Biochemist: A lysine on one helix of our target, a bacterial nucleotidyltransferase domain protein, sits at the heart of the site facing this antibody Fv.

The target is: MNAAMRDRQDIVNKIKESLVKVYNPSSIYIFVSYAWGTPDEDSDLDFAVIVPDSDLTMAERIRLSYKDLWGIGIPTDILVYTESEIQERLQYKSSLQYKIIHEGSKIYEAA

The starting binder is: VH: QVQLQQSGPELVKPGASVKMSCKASGYRFVVYDIGWVKQRTGQGLEWIGEILAYNGYTYYNEKFKDKATLTADKSSNTAYMQLSSLTSEDSAVYFCARDVFGDGFFFDYWGQGTTVTVSS VL: DIELTQSPASLSASVGETVTITCRASGNINDNLAWYQQKQGKSPQLLVYKASNLADGVPSRFSGSGSGTQYSLKINSLQPEDFGSYYCQHLSYSLLYTFGGGTKLEIK

Folding the sequences together gives this model.
């Protein structure tokens, strides 16, 4: 593993730990909107956090982690879905949620 | 209309503890941090720490980590700060304030302050 | 961590004058700076956020400017109600909020 890959893994681990702490999720996926594997300043990291349930809007859920993610200092986009929201969208193969689950990488799953 | 209503003034002895409250109304309490700020008479503002009511997660200024304890009660929309092992240096006005994310990180609404006087 | 240095520490000015208060950061804070006004015996009130955005209800005679490490709050056509103390504030990447030392504005 070269130094750029270790640095990216360390960053992903920091973000994962923060998201687990904030959301106590069922699972977390990492995915790429179009550019993956090149650790440059234009690369965004995309995370999908899946929680058992929530009465918050998507904007409200995302807000909960803003401070911790800002503190890490790497451009990071997150989406926070409930399990039912994911299940509903998996029936549509063109949906982003389907792509996340089938093309993304699961980096966390609760016991 | 966002409001932060703080508990009344406290007169306490050295070595005691005090717990003050900050009751929020007019917004969804669980999605914003409540910050706490100290101001001694004639002095500037000093950040103590913050709490996110959603999960009780706290951030502390290292200077206050062993002095202040922050908690929140989602059912009553109330944040609390307890100060322990009080000395005269703890005599101050303590404000709670709502932390807003967006174009920066700032406190848009403030409570009226709770005055703590530590005297023997 | 980032330190904020306000200047001047105090200043006296007449109604109708224009005054400028500065806040210098010890490192680049990328416009993550807010300004507050605190009148005697009252809570702080937000004036400016993200260096240059005027908070709701704040008179247009107030303006914030700056970038990087150098920031200013300007008050045009000073009014009697503008006396009090002014503080800058930022959040560091270590998640520490820091306030400047304050500027006391006295009206002649």
């Amino acid at each position: 593993m070269n130094a750029a890959m270790r640095d990216r893994q360390d960053i992903v681990n920091k973000i994962k730990e923060s998201l687990v702490k904030v959301y106590n999720p069922s699972s977390i996926y990492i995915f790429v909107s179009y550019a993956w594997g090149t650790p440059d300043e234009d690369s965004d990291l995309d995370f999908a956090v899946i929680v058992p349930d929530s009465d918050l809007t998507m904007a409200e859920r995302i807000r909960l982690s803003y401070k911790d993610l800002w503190g890490i200092g790497i451009p990071t986009d997150i989406l926070v879905y409930t399990e039912s929201e994911i299940q509903e969208r998996l029936q549509y193969k063109s949906s982003l949620q389907y792509k996340i689950i089938h093309e993304g990488s699961k980096i966390y799953e609760a016991a | 209309q966002v409001q932060l209503q703080q508990s009344g003034p406290e007169l306490v002895k050295p070595g005691a503890s005090v717990k003050m409250s900050c009751k929020a109304s007019g917004y969804r309490f669980v999605v914003y941090d409540i910050g706490w700020v100290k101001q001694r008479t004639g002095q500037g503002l000093e950040w103590i720490g913050e709490i996110l009511a959603y999960n009780g997660y706290t951030y502390y200024n290292e200077k206050f980590k062993d002095k202040a304890t922050l908690t929140a009660d989602k059912s009553s929309n109330t944040a609390y700060m307890q100060l322990s092992s009080l000395t005269s240096e703890d005599s101050a006005v303590y404000f709670c304030a709502r932390d807003v994310f967006g174009d920066g990180f700032f406190f848009d609404y403030w409570g009226q302050g709770t005055t703590v006087t530590v005297s023997s | 961590d980032i330190e904020l240095t306000q200047s001047p520490a105090s200043l006296s000015a007449s109604v109708g004058e224009t005054v400028t208060i500065t806040c210098r950061a010890s490192g680049n804070i990328n416009d993550n700076l807010a300004w507050y006004q605190q009148k005697q015996g009252k809570s702080p009130q937000l004036l400016v956020y993200k260096a240059s955005n005027l908070a709701d209800g704040v008179p247009s005679r107030f303006s914030g400017s700056g970038s990087g490490t150098q920031y200013s709050l300007k008050i045009n056509s000073l009014q009697p109600e503008d006396f009090g103390s002014y503080y800058c504030q930022h959040l560091s990447y270590s998640l520490l909020y820091t306030f400047g030392g304050g500027t006391k504005l006295e009206i002649k």

What surrounds that lysine?

Structural biologist: That is target K67. Numbering sequentially along the binder's heavy chain (HC) and light chain (LC), it forms salt bridges with HC D33, E50 and D99. Nearby, target L64 and W70 offer nonpolar surface. Every structure and effect here comes from comparing computed models, not from measurement.

Biochemist: Summarise what HC Y57F and Y59G with LC L95Q and Y97F do to binding.

Structural biologist: Greatly reduced binding is predicted. In the parent, our best design so far, HC Y57 rests on target K21, HC Y59 hydrogen-bonds to target D68, and HC Y59, LC L95 and LC Y97 surround target K67. The variant cannot be placed reliably, and no single substitution can be blamed.

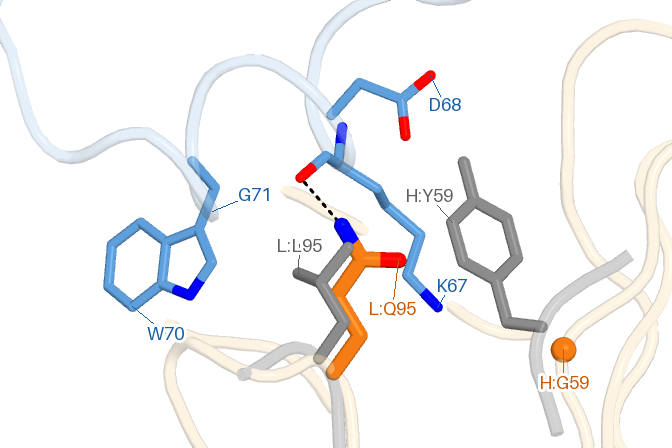
LC L95Q and HC Y59G, old side chains gray and new ones orange, beside target K67, D68, W70 and G71 in blue. Each close-up shows one of several predicted models, with close polar atoms joined by dashes; the discussion ignores those that don't recur across predictions.

Biochemist: Will HC Y32F, L52F, Y59F and D99M let the binder engage more strongly?

Structural biologist: No, far less strongly in the prediction, with no dependable pose. The original residues meet target R63, L64, K67 and D68. Methionine cannot keep the HC D99 salt bridge to K67, though that is only one possible cause.

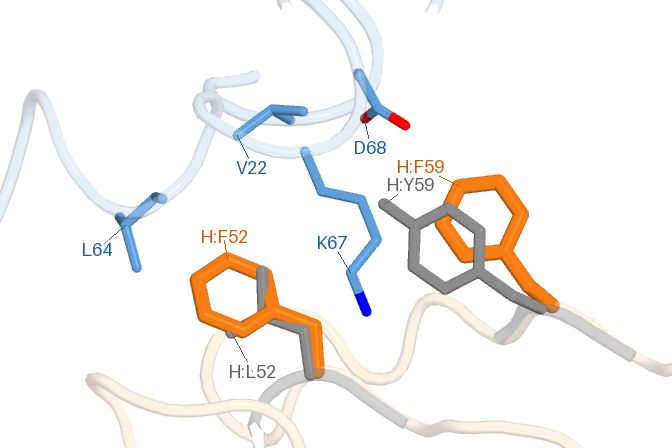
HC Y59F and L52F, laid onto the parent's pose, near target V22, L64, K67 and D68.

Biochemist: Assess whether HC F101L with LC S92D damages binding.

Structural biologist: It doesn't; predicted binding is stable. HC F101 lies against target R63, Y66 and K67, its backbone hydrogen-bonding to R63. Leucine keeps only the R63 packing, and HC Y32 loses its own. LC 92 grazes target W70 either way. The contacts don't explain why these losses cost so little. The parent stays.

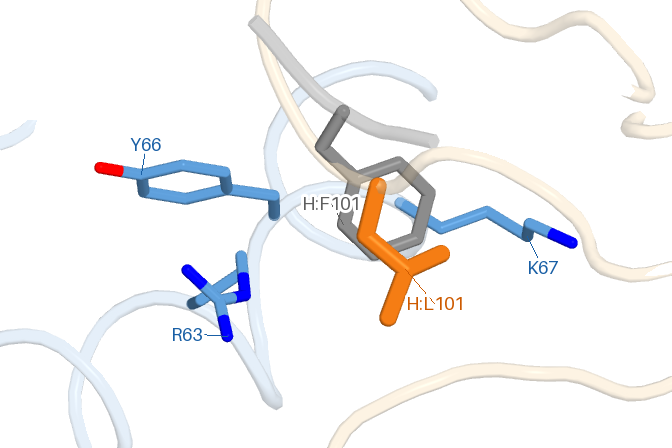
HC F101L beside target R63, Y66 and K67.

Biochemist: Should HC Y57L be avoided?

Structural biologist: No, it boosts predicted binding, and this variant becomes the parent. In CDR-H2, leucine rests against target K21 as tyrosine does, while HC Y59 loses its packing against target K67. Perhaps a smaller aliphatic group suits the hydrocarbon stem of K21, but the contacts show no clear cause.

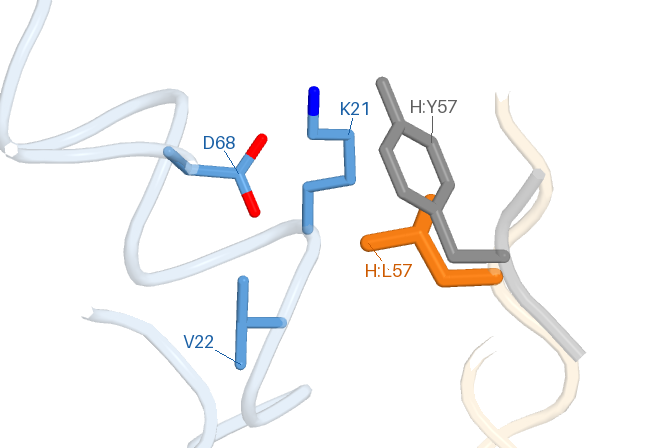
HC Y57L near target K21, V22 and D68.

Biochemist: Would you expect HC L52N, Y54F, N55D and F101Y to help?

Structural biologist: No, they should severely hinder engagement, and the model finds no convincing placement. In the parent, HC L52 and Y54 cover target L64, HC N55 hydrogen-bonds to the target V22 backbone, and HC F101 meets target Y66 and K67. Added polarity beside L64 may hurt, but the effects are inseparable.

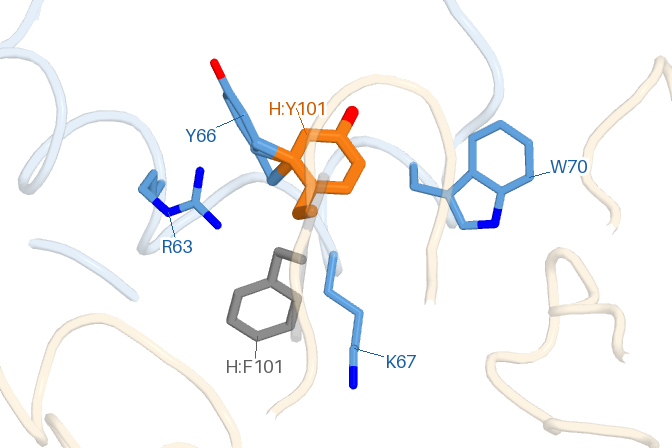
HC F101Y with target R63, Y66, K67 and W70.

Biochemist: What is the binding consequence of HC R28N with LC Y97P?

Structural biologist: Reduced binding, by prediction. HC 28 trades packing and a salt bridge with target E60 for a hydrogen bond. Proline at LC 97 gives up target K67 and might distort CDR-L3. Elsewhere, HC F105 leaves target Y66, and HC N55 gains a hydrogen bond to the target K21 backbone.

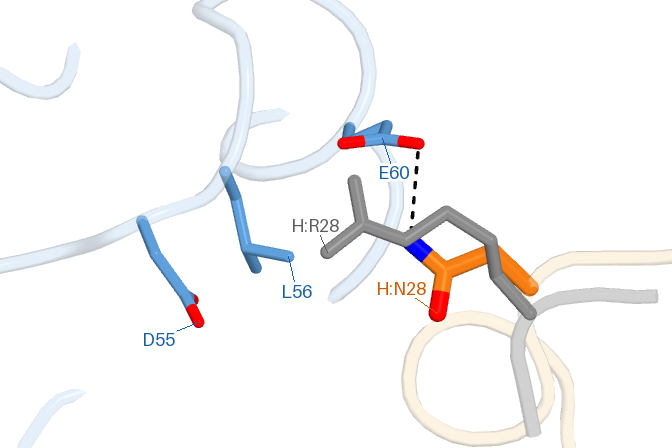
HC R28N beside target D55, L56 and E60.

Biochemist: Will HC L52F alone strengthen engagement?

Structural biologist: No, modelled engagement is far weaker, without a trustworthy pose. This CDR-H2 leucine sits against target L64, where I suspect a rigid, bulky ring cannot fit. That could also account for the earlier variant containing it.

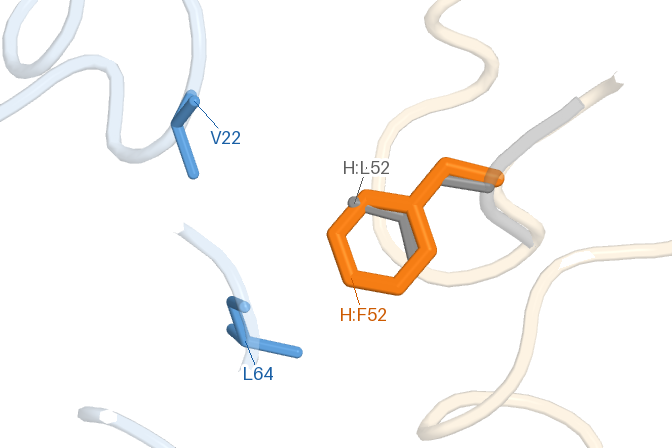
HC L52F near target V22 and L64.

Biochemist: Does HC R28N with V30R damage binding?

Structural biologist: It doesn't; predicted binding improves, and both substitutions carry forward. HC N28 again hydrogen-bonds to target E60 in place of the salt bridge. HC V30 only brushes target L56 and L64, whereas arginine reaches target D55 and pairs with its charge. That new CDR-H1 salt bridge plausibly contributes.

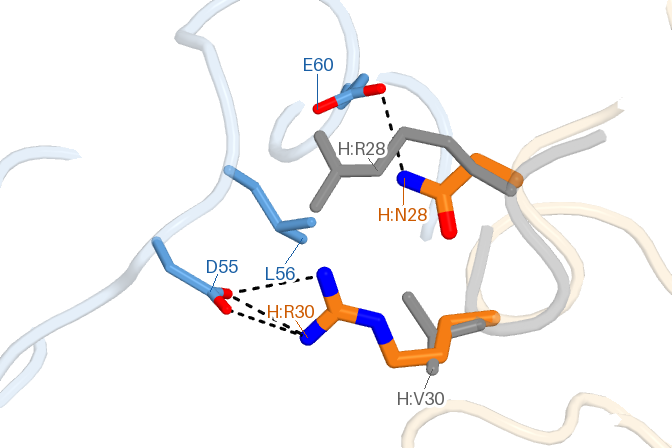
HC R28N and V30R with target D55, L56 and E60.

Biochemist: Should HC N28R with F105W be avoided?

Structural biologist: Yes, computed binding drops. Arginine regains its salt bridge to target E60, and tryptophan in CDR-H3 touches target Y66, K67 and W70 just as phenylalanine does. The contacts leave the decline unexplained.

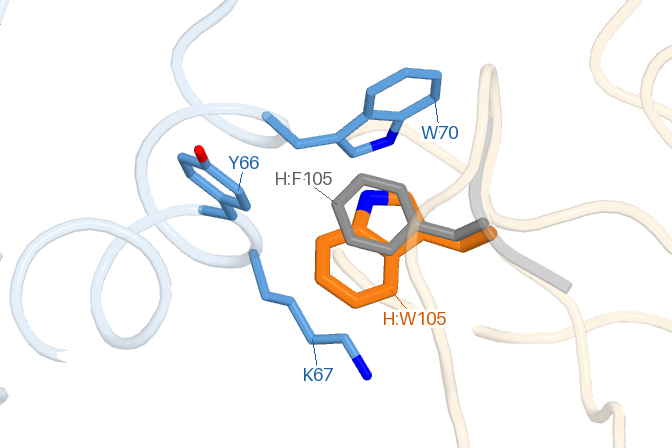
HC F105W beside target Y66, K67 and W70.

Biochemist: Would you expect HC L52D and Y59H to help?

Structural biologist: No, I expect them to hinder engagement greatly. Aspartate hardly reaches target L64, which HC V31 also leaves. Histidine loses the tyrosine's packing against target K67 and D68 and its hydrogen bond to D68. New packing elsewhere, on target R63 and K67, doesn't compensate. A charge probably suits the greasy L64 surface poorly.

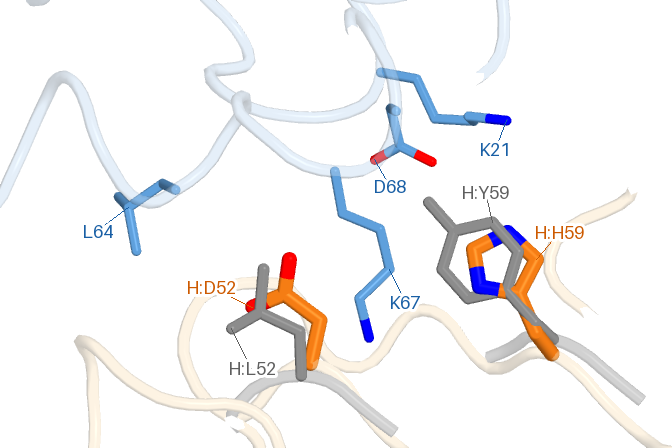
HC Y59H and L52D near target K21, L64, K67 and D68.

Biochemist: Summarise the effect of HC Y59F with LC L91D.

Structural biologist: Sharply reduced predicted binding, with no reliable pose. Phenylalanine lacks the hydroxyl for bonding to target D68, and aspartate replaces a leucine lying against target W70. Either could be responsible.

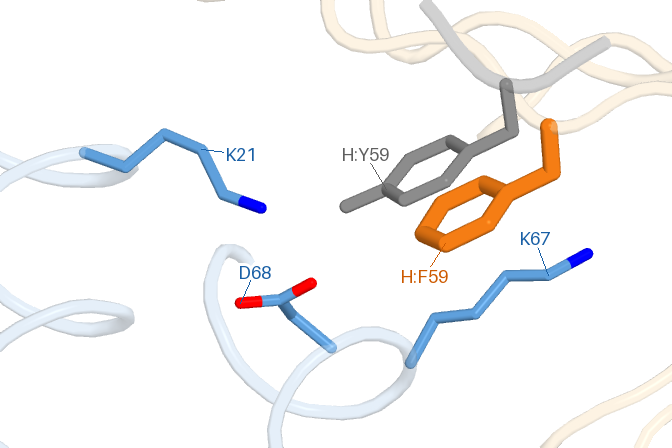
HC Y59F with target K21, K67 and D68.

Biochemist: Will HC E50P and N55H make the binder engage more strongly?

Structural biologist: No, less strongly in the model. Proline removes the HC E50 salt bridge to target K67. Histidine keeps the hydrogen bond to the target V22 backbone and adds packing there, but the pose shifts and HC Y59 loses its bond to target D68. The glutamate may help position the binder.

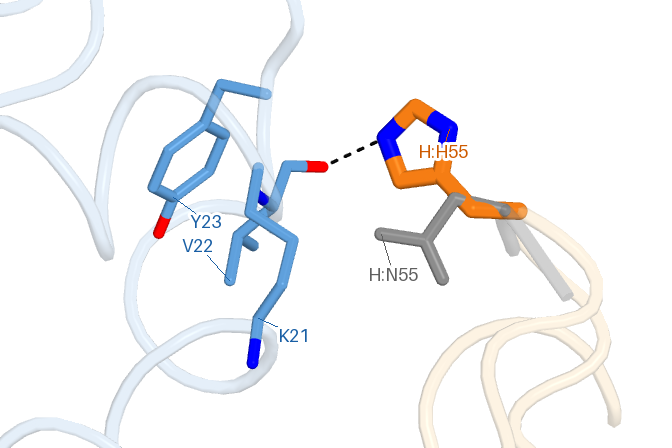
HC N55H beside target K21, V22 and Y23.

Biochemist: Assess whether HC N28D with Y59N harms binding.

Structural biologist: It doesn't; computed binding holds steady, and the parent stays. Aspartate replaces a hydrogen bond to target E60 with a nearby like charge, and asparagine gives up the tyrosine's contacts, merely skimming target D68. New packing, of HC F101 on target R63 and LC L91 on target K67, may offset this.

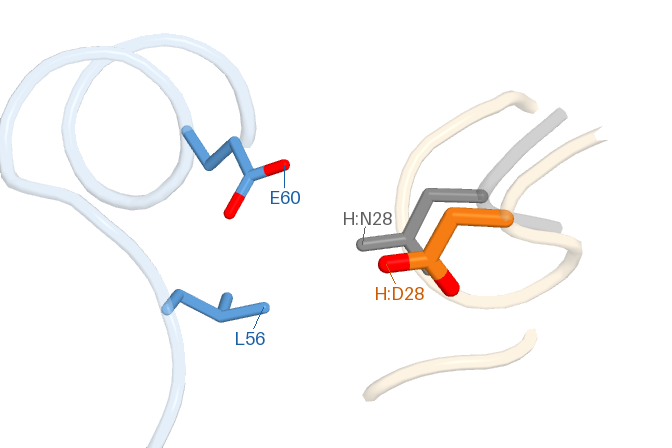
HC N28D near target L56 and E60.

Biochemist: Should HC D33Y with LC Y97F be avoided?

Structural biologist: No, the pair boosts predicted binding and enters the parent. HC 33 exchanges its salt bridge to target K67 for packing, and HC E50 now packs there too. LC 97 is marginal to K67 before and after. With other acids nearby, covering the lysine's stem may be worth more than another charge.

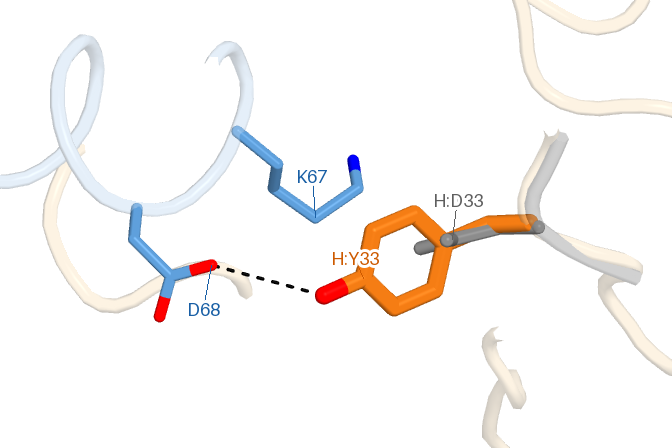
HC D33Y beside target K67 and D68.

Biochemist: Would you expect HC L52M, A53P and F105R with LC Y93S to help?

Structural biologist: Yes, they are predicted to help, and all are kept. Flexible methionine maintains the contact with target L64, while HC 53 has no steady contact either way. HC R105 gives up target Y66, K67 and W70, and LC S93 leaves W70 and only grazes target G71.

Meanwhile, HC Y33 gains hydrogen bonds to the target backbone at L64 and K67, and HC Y54 bonds to target D55. These may outweigh the losses, which also include HC V31 packing on target R63, HC E50 packing on K67, and an HC Y59 hydrogen bond to target K21. No substitution can take sole credit.

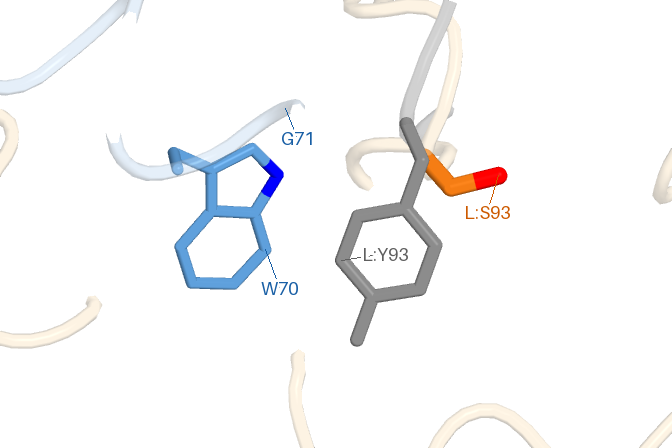
LC Y93S near target W70 and G71.

Biochemist: Which design comes out best overall?

Structural biologist: That variant, predicted to bind far better than the start, with a confidently modelled interface. It carries HC R28N, V30R, D33Y, L52M, A53P, Y57L and F105R, plus LC Y93S and Y97F.

Its sequence is: VH: QVQLQQSGPELVKPGASVKMSCKASGYNFRVYYIGWVKQRTGQGLEWIGEIMPYNGLTYYNEKFKDKATLTADKSSNTAYMQLSSLTSEDSAVYFCARDVFGDGRFFDYWGQGTTVTVSS VL: DIELTQSPASLSASVGETVTITCRASGNINDNLAWYQQKQGKSPQLLVYKASNLADGVPSRFSGSGSGTQYSLKINSLQPEDFGSYYCQHLSSSLLFTFGGGTKLEIK

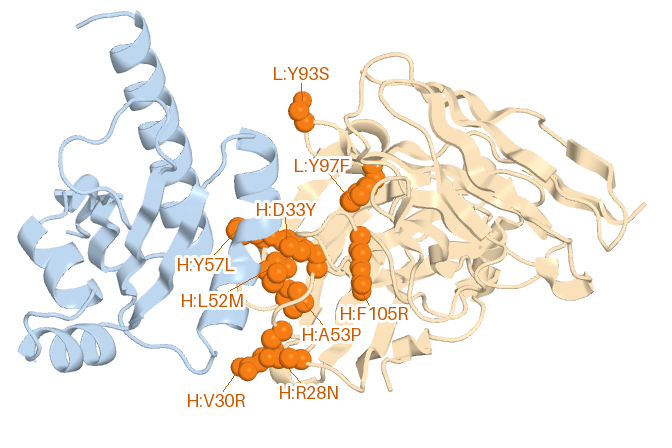
The final complex, target pale blue and binder pale orange, with side chains that differ from the start as orange spheres.

Biochemist: So what does this target want from a binder?

Structural biologist: The predictions favor meeting target K67 with both charge and packing: an acid at HC 50, with aromatic rings such as HC Y33 and F101 around it. They favor leucine or methionine at HC 52 against target L64, and leucine at HC 57 against target K21. The best design also has HC R30 pairing with target D55, HC N28 bonding to target E60, and LC L91 and L95 covering target W70.

The clearest thing to avoid is phenylalanine at HC 52. Polar residues there, aspartate at LC 91, and proline at HC 50 or LC 97 also look unfavorable, though each appears only alongside other substitutions. HC Y59 is a sensible default, but like HC F101 it can be replaced in one combination without predicted loss.